The target is 6,7-dimethyl-8-ribityllumazine synthase.

Target sequence: MSKKGLDNALNVNGEKLKIAIVLPYFNEKYGLEMLENTKEELLKNNVKEKNIKLFRCAGALEIPFTCKQIIEKYNPDAIIALGIVIRGETSHFDLVTQTTHNAIMDLQMTKKTPISFGILACENKKQVKERVEKNKLNKGKEYAIAALLQANFK

Starting binder sequence: GLSLSERRARRFEREYPEFARRAKRAVREEAGDDEDPEYLYRAVILRADIDPSLGEDPEANLERAIQQVLN

Predicted starting complex, target first:
């Protein structure tokens, strides 16, 4: 999504939106900063802090089931699925990445709840930092804006 | 301006100065050569402050955050 398209989402009023965020414990030393940048953008777009709920799971492979439970139990307007997978820290990097994305896509289409795909698959820690940091790519902001757009579309 | 994570860390330092100093020491001692200490310190604070599963006891939350984020 281009930067200009993301800036246009700044006109979204999230005051009535209920947003769930999933963040695995795996690689949370990087994921926690991304989480805060994601929440910062939601708050900037008037999502109330009490309407943002964090859900934890072990790793990326657990994200799809966690999302399913969130839909069934919490019924949010959108889910932001955050995650960080680094090649070399898992022996099955490609499998984890592909399986997780496919399962989330299927769930999103089947349950009709928008899920922002915020799972970073990186070659190394440098790429992770470049994508997470607020003064660099700040992918958490992009994932928040995507969720806000999709929540208002439905 | 300051990010949300930076503001939370500053708030934590004001409210829990001794634990903030302990977290900074632990990060300096345990950070690898390829890790940014300030980044790790913020991660420890965030884990201690915002994870509801850890919210029972501030001191225990900090100790748990130090161990789990850094190890």
């Amino acid at each position: 999504m281009s930067k200009k398209g993301l800036d246009n989402a700044l006109n979204v009023n999230g005051e009535k939106l209920k947003i769930a965020i999933v963040l695995p414990y795996f690689n949370e030393k990087y994921g926690l900063e991304m989480l805060e940048n994601t929440k910062e953008e939601l708050l900037k777009n008037n999502v109330k802090e009490k309407n943002i709920k964090l859900f934890r799971c072990a790793g990326a492979l657990e994200i799809p089931f966690t999302c399913k439970q969130i839909i069934e139990k919490y019924n949010p307007d959108a889910i932001i699925a955050l995650g960080i997978v680094i090649r070399g820290e898992t022996s099955h990097f490609d499998l984890v990445t592909q399986t997780t994305h496919n399962a989330i896509m299927d769930l999103q289409m089947t349950k009709k709840t928008p899920i922002s795909f915020g799972i970073l698959a990186c070659e190394n820690k440098k790429q992770v930092k470049e994508r997470v940091e607020k003064n660099k790519l700040n992918k958490g902001k992009e994932y928040a804006i995507a969720a806000l757009l999709q929540a208002n579309f439905k | 301006g300051l990010s949300l994570s930076e503001r939370r860390a500053r708030r934590f330092e004001r409210e829990y100065p001794e634990f903030a100093r302990r977290a900074k020491r632990a990060v300096r001692e345990e950070a690898g050569d390829d890790e940014d200490p300030e980044y790790l310190y913020r991660a420890v604070i965030l884990r201690a402050d915002i994870d509801p599963s850890l919210g029972e006891d501030p001191e225990a939350n900090l100790e748990r955050a130090i161990q789990q984020v850094l190890n």

All structures and effects on binding described here are computed predictions, not measurements.

## Variant 1

With Leu40Glu and Gln68Asn, the binder's predicted grip on the target loosens relative to the starting design, which serves as the template. Binder Leu40 in helix 3 rests against target Lys29, while binder Gln68 in helix 4 only grazes target Glu28. The variant cannot be placed reliably, so its contacts are unknown, but glutamate may replace leucine's nonpolar packing poorly.

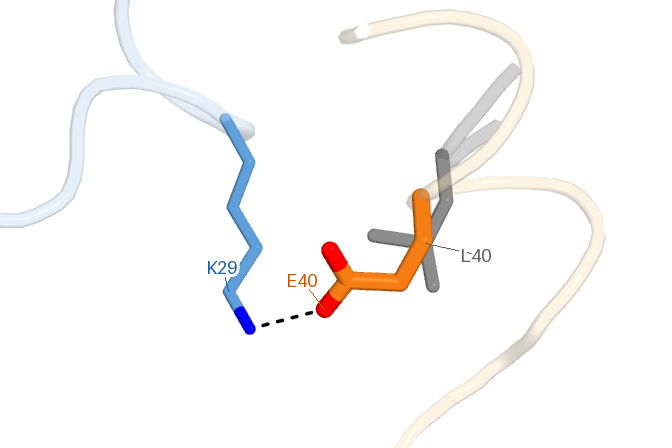
Leu40Glu beside target Lys29, with the old side chain in gray, the new one in orange and the target in blue. Throughout, dashed lines are the polar contacts of just the one model drawn; only those that persist from model to model count as bonds in the text.

## Variant 2

For Arg8Tyr, Asp36Leu, Tyr39Ile and Arg42Asn, predicted affinity worsens. In the template, Arg8 forms salt bridges with target Glu36 and Glu49, Arg42 pairs with target Glu33, Tyr39 lies against target Tyr30 and Glu33, and Asp36 brushes target Lys129. No dependable complex emerges, possibly because positive charges facing an acidic surface are removed.

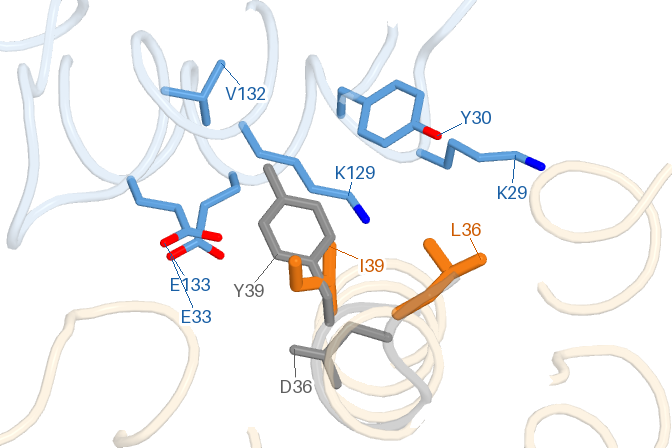
Tyr39Ile and Asp36Leu overlaid on the template pose, near target Tyr30, Glu33 and Lys129.

## Variant 3

In this binder, Ser5Asn with Ala43Tyr reduces predicted binding. Binder Ser5 in helix 1 hydrogen-bonds to target Glu33, and binder Ala43 in helix 3 sits against target Lys29. The new arrangement is uncertain, though a tyrosine ring may not fit where a methyl group does.

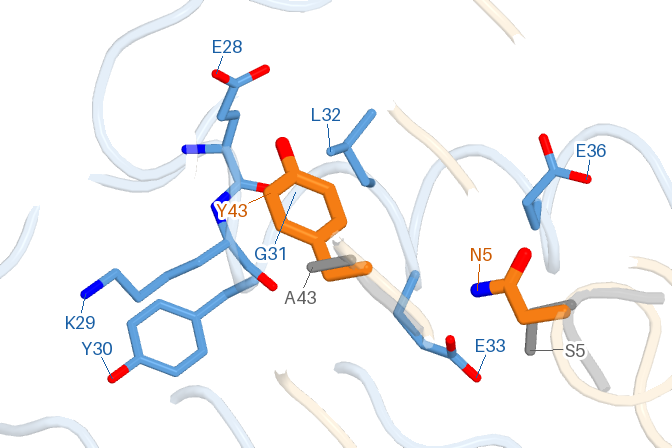
Ala43Tyr and Ser5Asn on the template pose, near target Lys29, Glu33 and Glu36.

## Variant 4

The modelled grip of the Leu4His and Asp34Trp variant loosens. Binder Leu4 meets target Glu40 through packing and a backbone hydrogen bond, while Asp34, in a binder loop, pairs with target Lys125. Tryptophan cannot form that salt bridge, a plausible cost, although the variant's own contacts are unresolved.

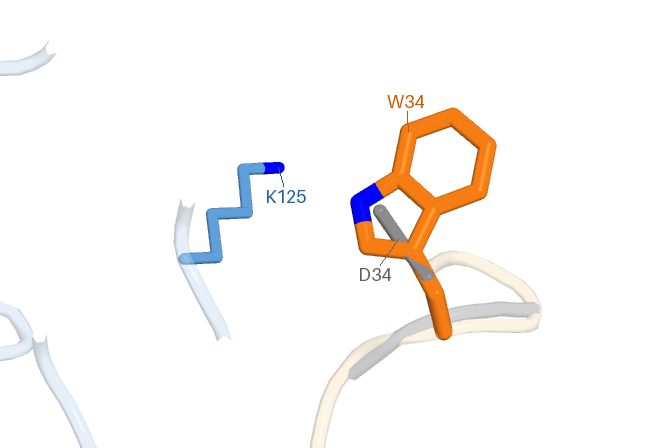
Asp34Trp on the template pose, beside target Lys125.

## Variant 5

With Ser3His and Tyr39Arg, computed affinity worsens. Binder Ser3 touches target Lys134, and binder Tyr39 covers target Tyr30 and Glu33. Arginine could in principle pair with that glutamate, but no clear binding mode appears; the site may prefer a ring to a flexible, charged chain.

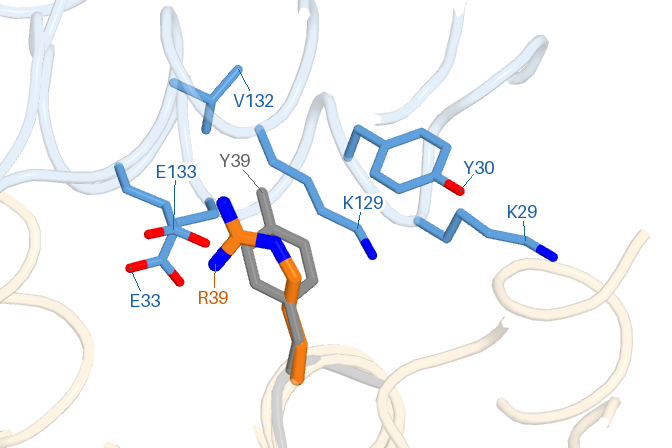
Tyr39Arg on the template pose, near target Tyr30, Glu33 and Glu133.

## Variant 6

Together, Ala43Tyr and Asp51Trp reduce predicted binding. Binder Asp51 in helix 3 hydrogen-bonds to target Tyr25 and pairs with target Arg56. Tryptophan removes that charge, while tyrosine may again crowd target Lys29. Either could explain why the variant finds no convincing placement.

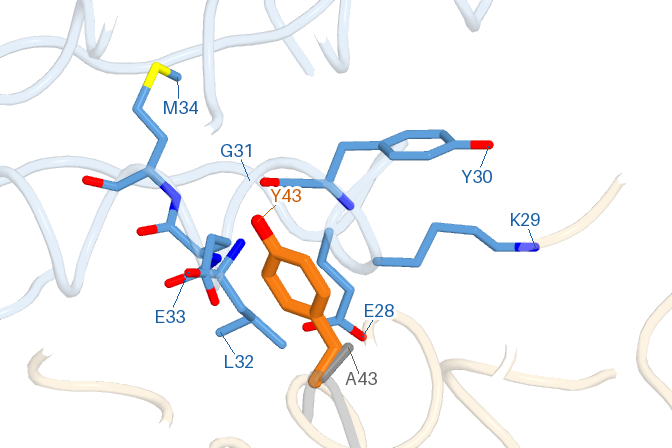
Ala43Tyr on the template pose, near target Glu28, Lys29 and Leu32.

## Variant 7

With Ser5Tyr, Leu46Thr, Arg47Asn and Asp51Glu, the expected grip loosens. In the template, Leu46 packs against target Leu32 and Glu36, and Arg47 bridges to target Glu28. Shorter, polar replacements may fall short of these partners, and the hydrogen bonds from binder Ser5 and Asp51 may also suffer. No trustworthy structure is available to check this.

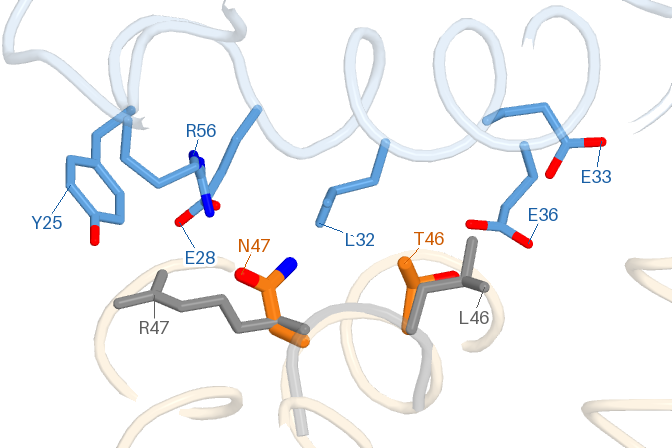
Arg47Asn and Leu46Thr on the template pose, near target Tyr25, Glu28, Leu32 and Glu36.

## Variant 8

For Tyr39Ser and Leu46Lys, predicted affinity worsens. Serine removes the ring that lies against target Tyr30, and lysine brings a charge to a position facing nonpolar target Leu32. Both plausibly weaken the packing of binder helix 3, though the resulting geometry is undetermined.

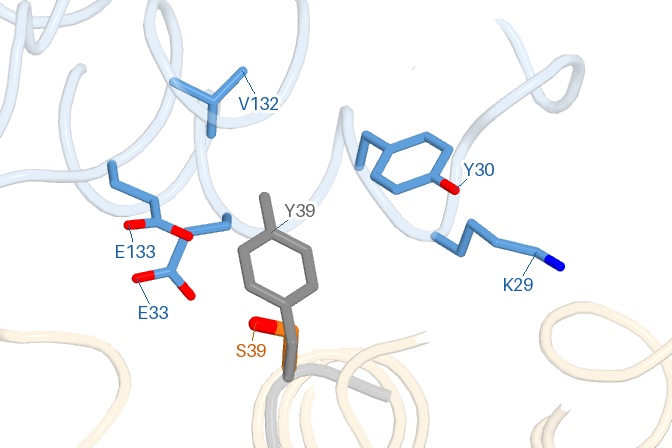
Tyr39Ser on the template pose, near target Tyr30 and Glu33.

## Variant 9

In this binder, Tyr39Phe with Ser53Glu boosts predicted binding. Binder Phe39 keeps the contacts with target Tyr30 and Glu33 and adds target Val132 and Glu133, suggesting that the ring seats better without its hydroxyl. Binder Glu53 gives up serine's hydrogen bond to target Tyr25, and binder Asp36 now lies near the like charge of target Glu133. Both replacements enter the template.

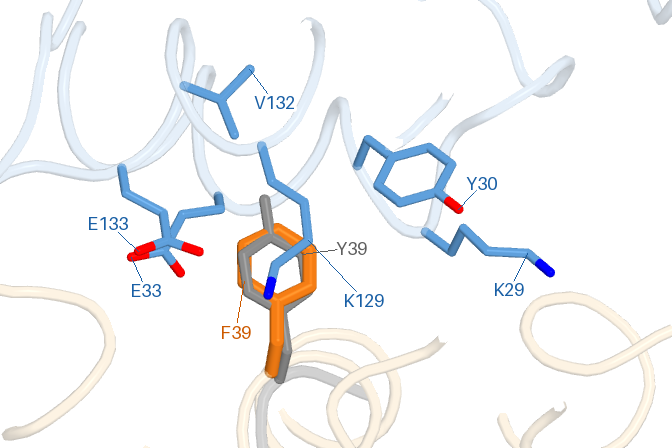
Tyr39Phe among target Tyr30, Glu33, Val132 and Glu133.

## Variant 10

The predicted grip of the Asp34Tyr and Ala43Met variant loosens sharply. Tyrosine cannot keep the salt bridge from binder Asp34 to target Lys125, and methionine needs more room than alanine against target Lys29. Lost charge and crowding may both contribute, but the complex is too uncertain to tell.

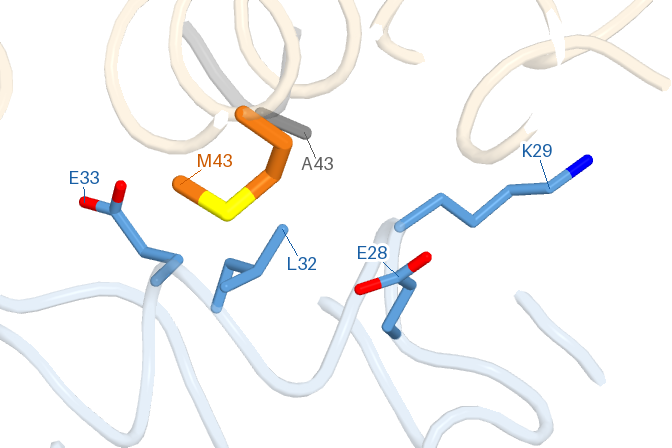
Ala43Met on the template pose, near target Lys29, Leu32 and Glu33.

## Variant 11

With Arg25Glu, Ala31Gly, Leu40Gln and Ile50Thr, computed affinity worsens greatly. Binder Arg25 and Ala31 have no lasting target contacts, whereas binder Leu40 lies on target Lys29 and binder Ile50 skims target Leu32, Leu54 and Arg56. The variant has no reliable orientation; a more polar helix 3 face or a disturbed binder fold could be responsible.

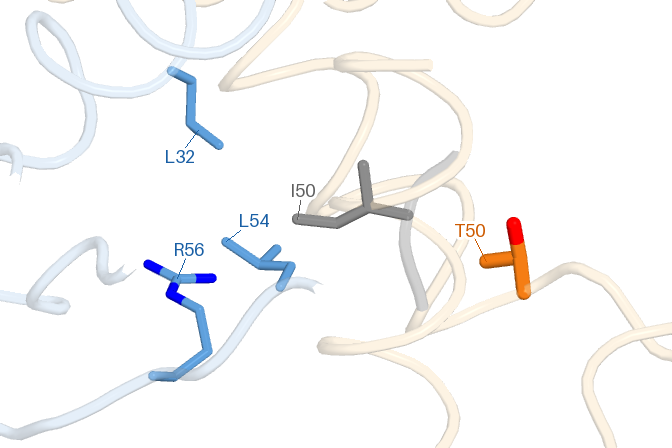
Ile50Thr on the template pose, near target Leu32, Leu54 and Arg56.

## Variant 12

Together, Arg8Lys and Val69Ile boost predicted binding. Binder Lys8 keeps the salt bridge to target Glu36 but loses that to target Glu49. In helix 4, binder Ile69 meets target Glu28 and Lys29 as valine does, perhaps filling the space better. Binder Arg47 shifts its packing from target Tyr25 and Glu28 to target Leu32. These contacts do not clearly explain the gain. Both replacements are carried forward.

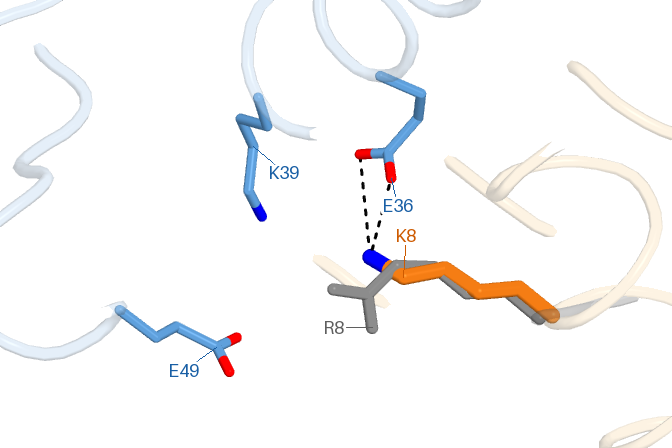
Arg8Lys near target Glu36, Lys39 and Glu49.

## Variant 13

The modelled grip of the Asp34Glu and Arg47Leu variant loosens markedly. Leucine cannot reproduce the salt bridge from binder Arg47 to target Glu28. Glutamate preserves the charge facing target Lys125, although its extra length may alter the pairing. The arginine is the likelier loss, an inference made without a dependable structure.

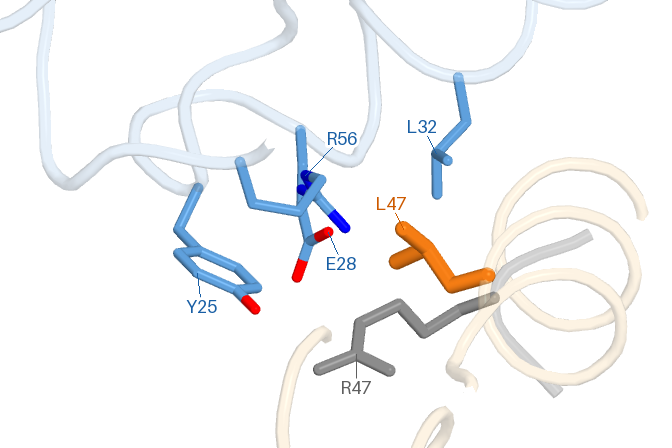
Arg47Leu on the template pose, near target Tyr25, Glu28, Leu32 and Arg56.

## Variant 14

For Glu35Gln and Ala43Gly, predicted affinity worsens greatly. Both template residues engage target Lys29, Glu35 by a salt bridge and Ala43 by packing. The new contacts cannot be assigned, but glutamine lacks the charge, and glycine lacks the methyl group and tends to destabilize helices.

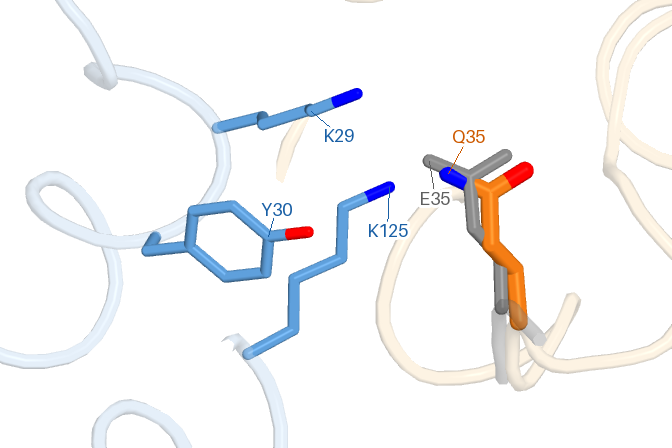
Glu35Gln on the template pose, near target Lys29, Tyr30 and Lys125.

## Variant 15

In this binder, Ala48Phe, Glu56Leu, Asn61Ala and Gln68Ser jointly boost predicted binding. Binder Ser68 hydrogen-bonds to target Glu28, which glutamine only brushes. The other positions make no persistent target contact before or after, so any effect of theirs is probably indirect. The short hydroxyl side chain may help, but it is not tested alone. All four replacements join the template.

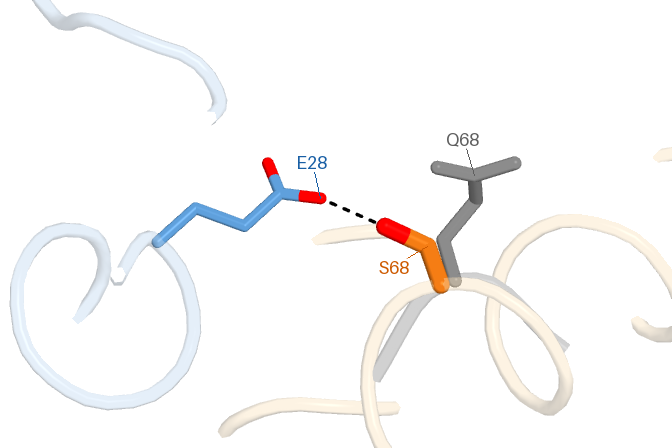
Gln68Ser beside target Glu28.

## Variant 16

With Ser3Tyr, Leu4His, Lys8Tyr and Phe39Ala, the expected grip loosens sharply. Binder Phe39 spans target Tyr30, Glu33, Lys129, Val132 and Glu133, a surface alanine is too small to cover. The charge facing target Glu36 also goes, and packing against target Lys134 and Glu40 may change. No credible complex is obtained, and the causes cannot be separated.

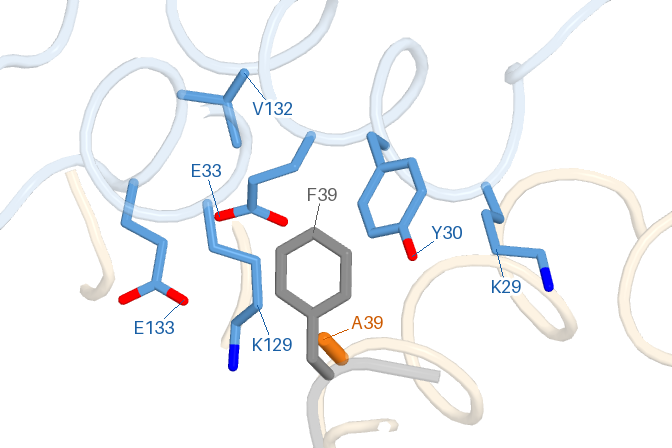
Phe39Ala on the template pose, near target Tyr30, Glu33 and Val132.

## Variant 17

With Gly32Glu and Pro52Ala, computed affinity improves. Where glycine has no stable contact, binder Glu32 forms a salt bridge to target Lys125, which binder Glu35 now reaches too. A more acidic loop plausibly suits this lysine. Binder position 52 stays out of the interface, and binder Arg47 moves its packing from target Leu32 back to target Tyr25. Both replacements are kept.

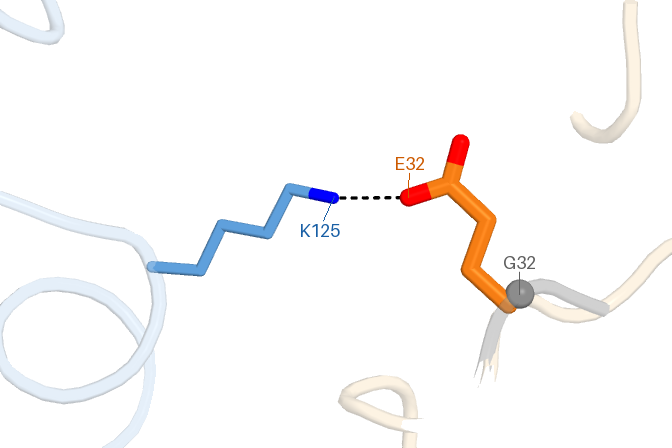
Gly32Glu beside target Lys125.

## Variant 18

Together, Glu32Leu and Asp36Asn reduce predicted binding. Binder Leu32 only grazes target Lys125 where glutamate forms a salt bridge, and binder Asn36 loses aspartate's bridge to target Lys129. Binder Glu35 also releases target Lys125, and binder Phe39 leaves target Lys129. These losses appear to outweigh any relief from repulsion by target Glu133.

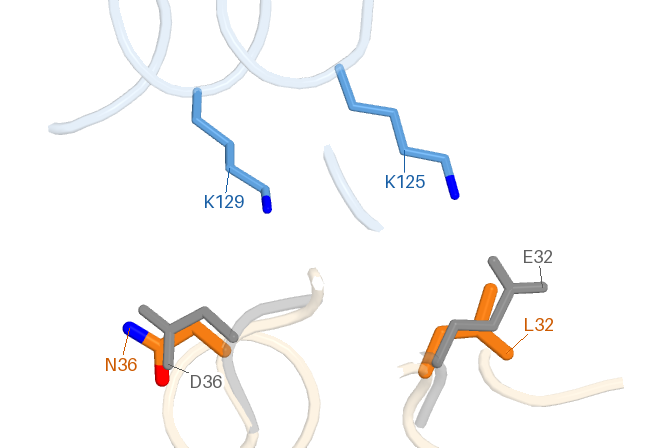
Asp36Asn and Glu32Leu near target Lys125 and Lys129.

## Variant 19

The predicted grip of the Leu46Met and Ile50Tyr variant neither tightens nor loosens appreciably. Binder Met46 adds target Glu33 to leucine's contacts. Binder Tyr50 retains target Leu54, reaches target Leu32 and Leu35, and hydrogen-bonds to target Glu36 and Lys39. The loss of binder Glu35's bridge to target Lys125 may offset these additions. The template is unchanged.

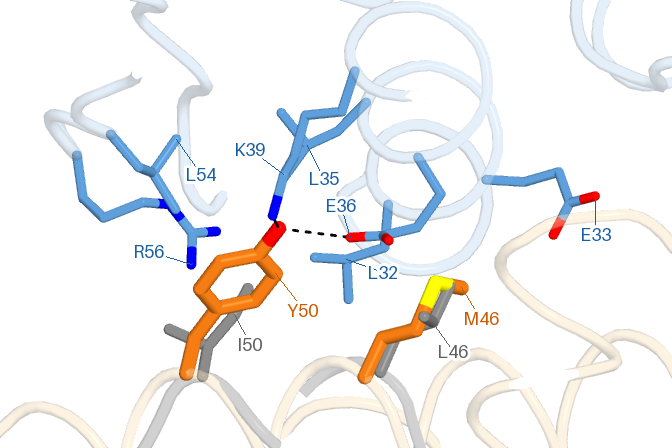
Ile50Tyr and Leu46Met near target Leu32, Leu35, Glu36, Lys39 and Leu54.

## What the predictions favor

The best design is variant 17, whose predicted binding is far better than that of the starting design and whose interface is modelled with confidence. It carries Arg8Lys, Gly32Glu, Tyr39Phe, Ala48Phe, Pro52Ala, Ser53Glu, Glu56Leu, Asn61Ala, Gln68Ser and Val69Ile.

Final binder sequence: GLSLSERKARRFEREYPEFARRAKRAVREEAEDDEDPEFLYRAVILRFDIDAELGLDPEAALERAIQSILN

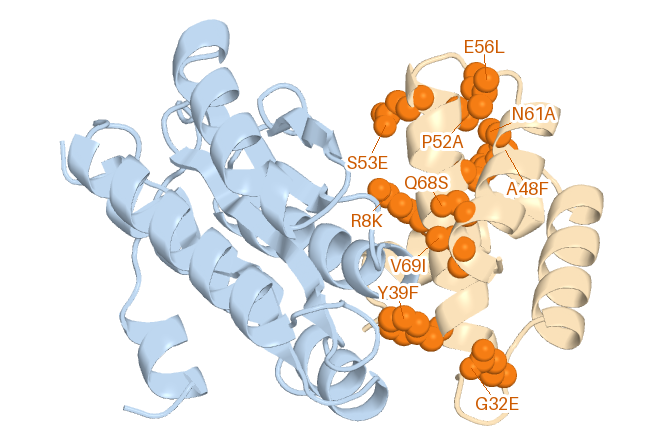
The final complex, with the target in pale blue, the binder in pale orange and side chains that differ from the start as orange spheres.

Because every variant combines replacements, preferences at single positions are inferences. Binder helix 3 carries the center of the interface. There the predictions favor phenylalanine at 39 against target Tyr30 and Val132, leucine at 40 and alanine at 43 against target Lys29, and a nonpolar residue at 46 against target Leu32. Around this core they favor complementary charges: binder Arg42, Arg47 and Asp51, facing target Glu33, Glu28 and Arg56, respectively.

On the flanks, they favor acidic residues at binder positions 32, 34, 35 and 36, facing target Lys29, Lys125 and Lys129, and a positive residue at binder position 8 for target Glu36. Binder Ser68 and Ile69 supply a hydrogen bond and packing at target Glu28.

The changes to avoid are removing the ring at binder position 39, enlarging or shrinking alanine at 43, making 40 or 46 polar, and neutralizing salt-bridge partners. Extra contacts alone do not ensure better predicted binding.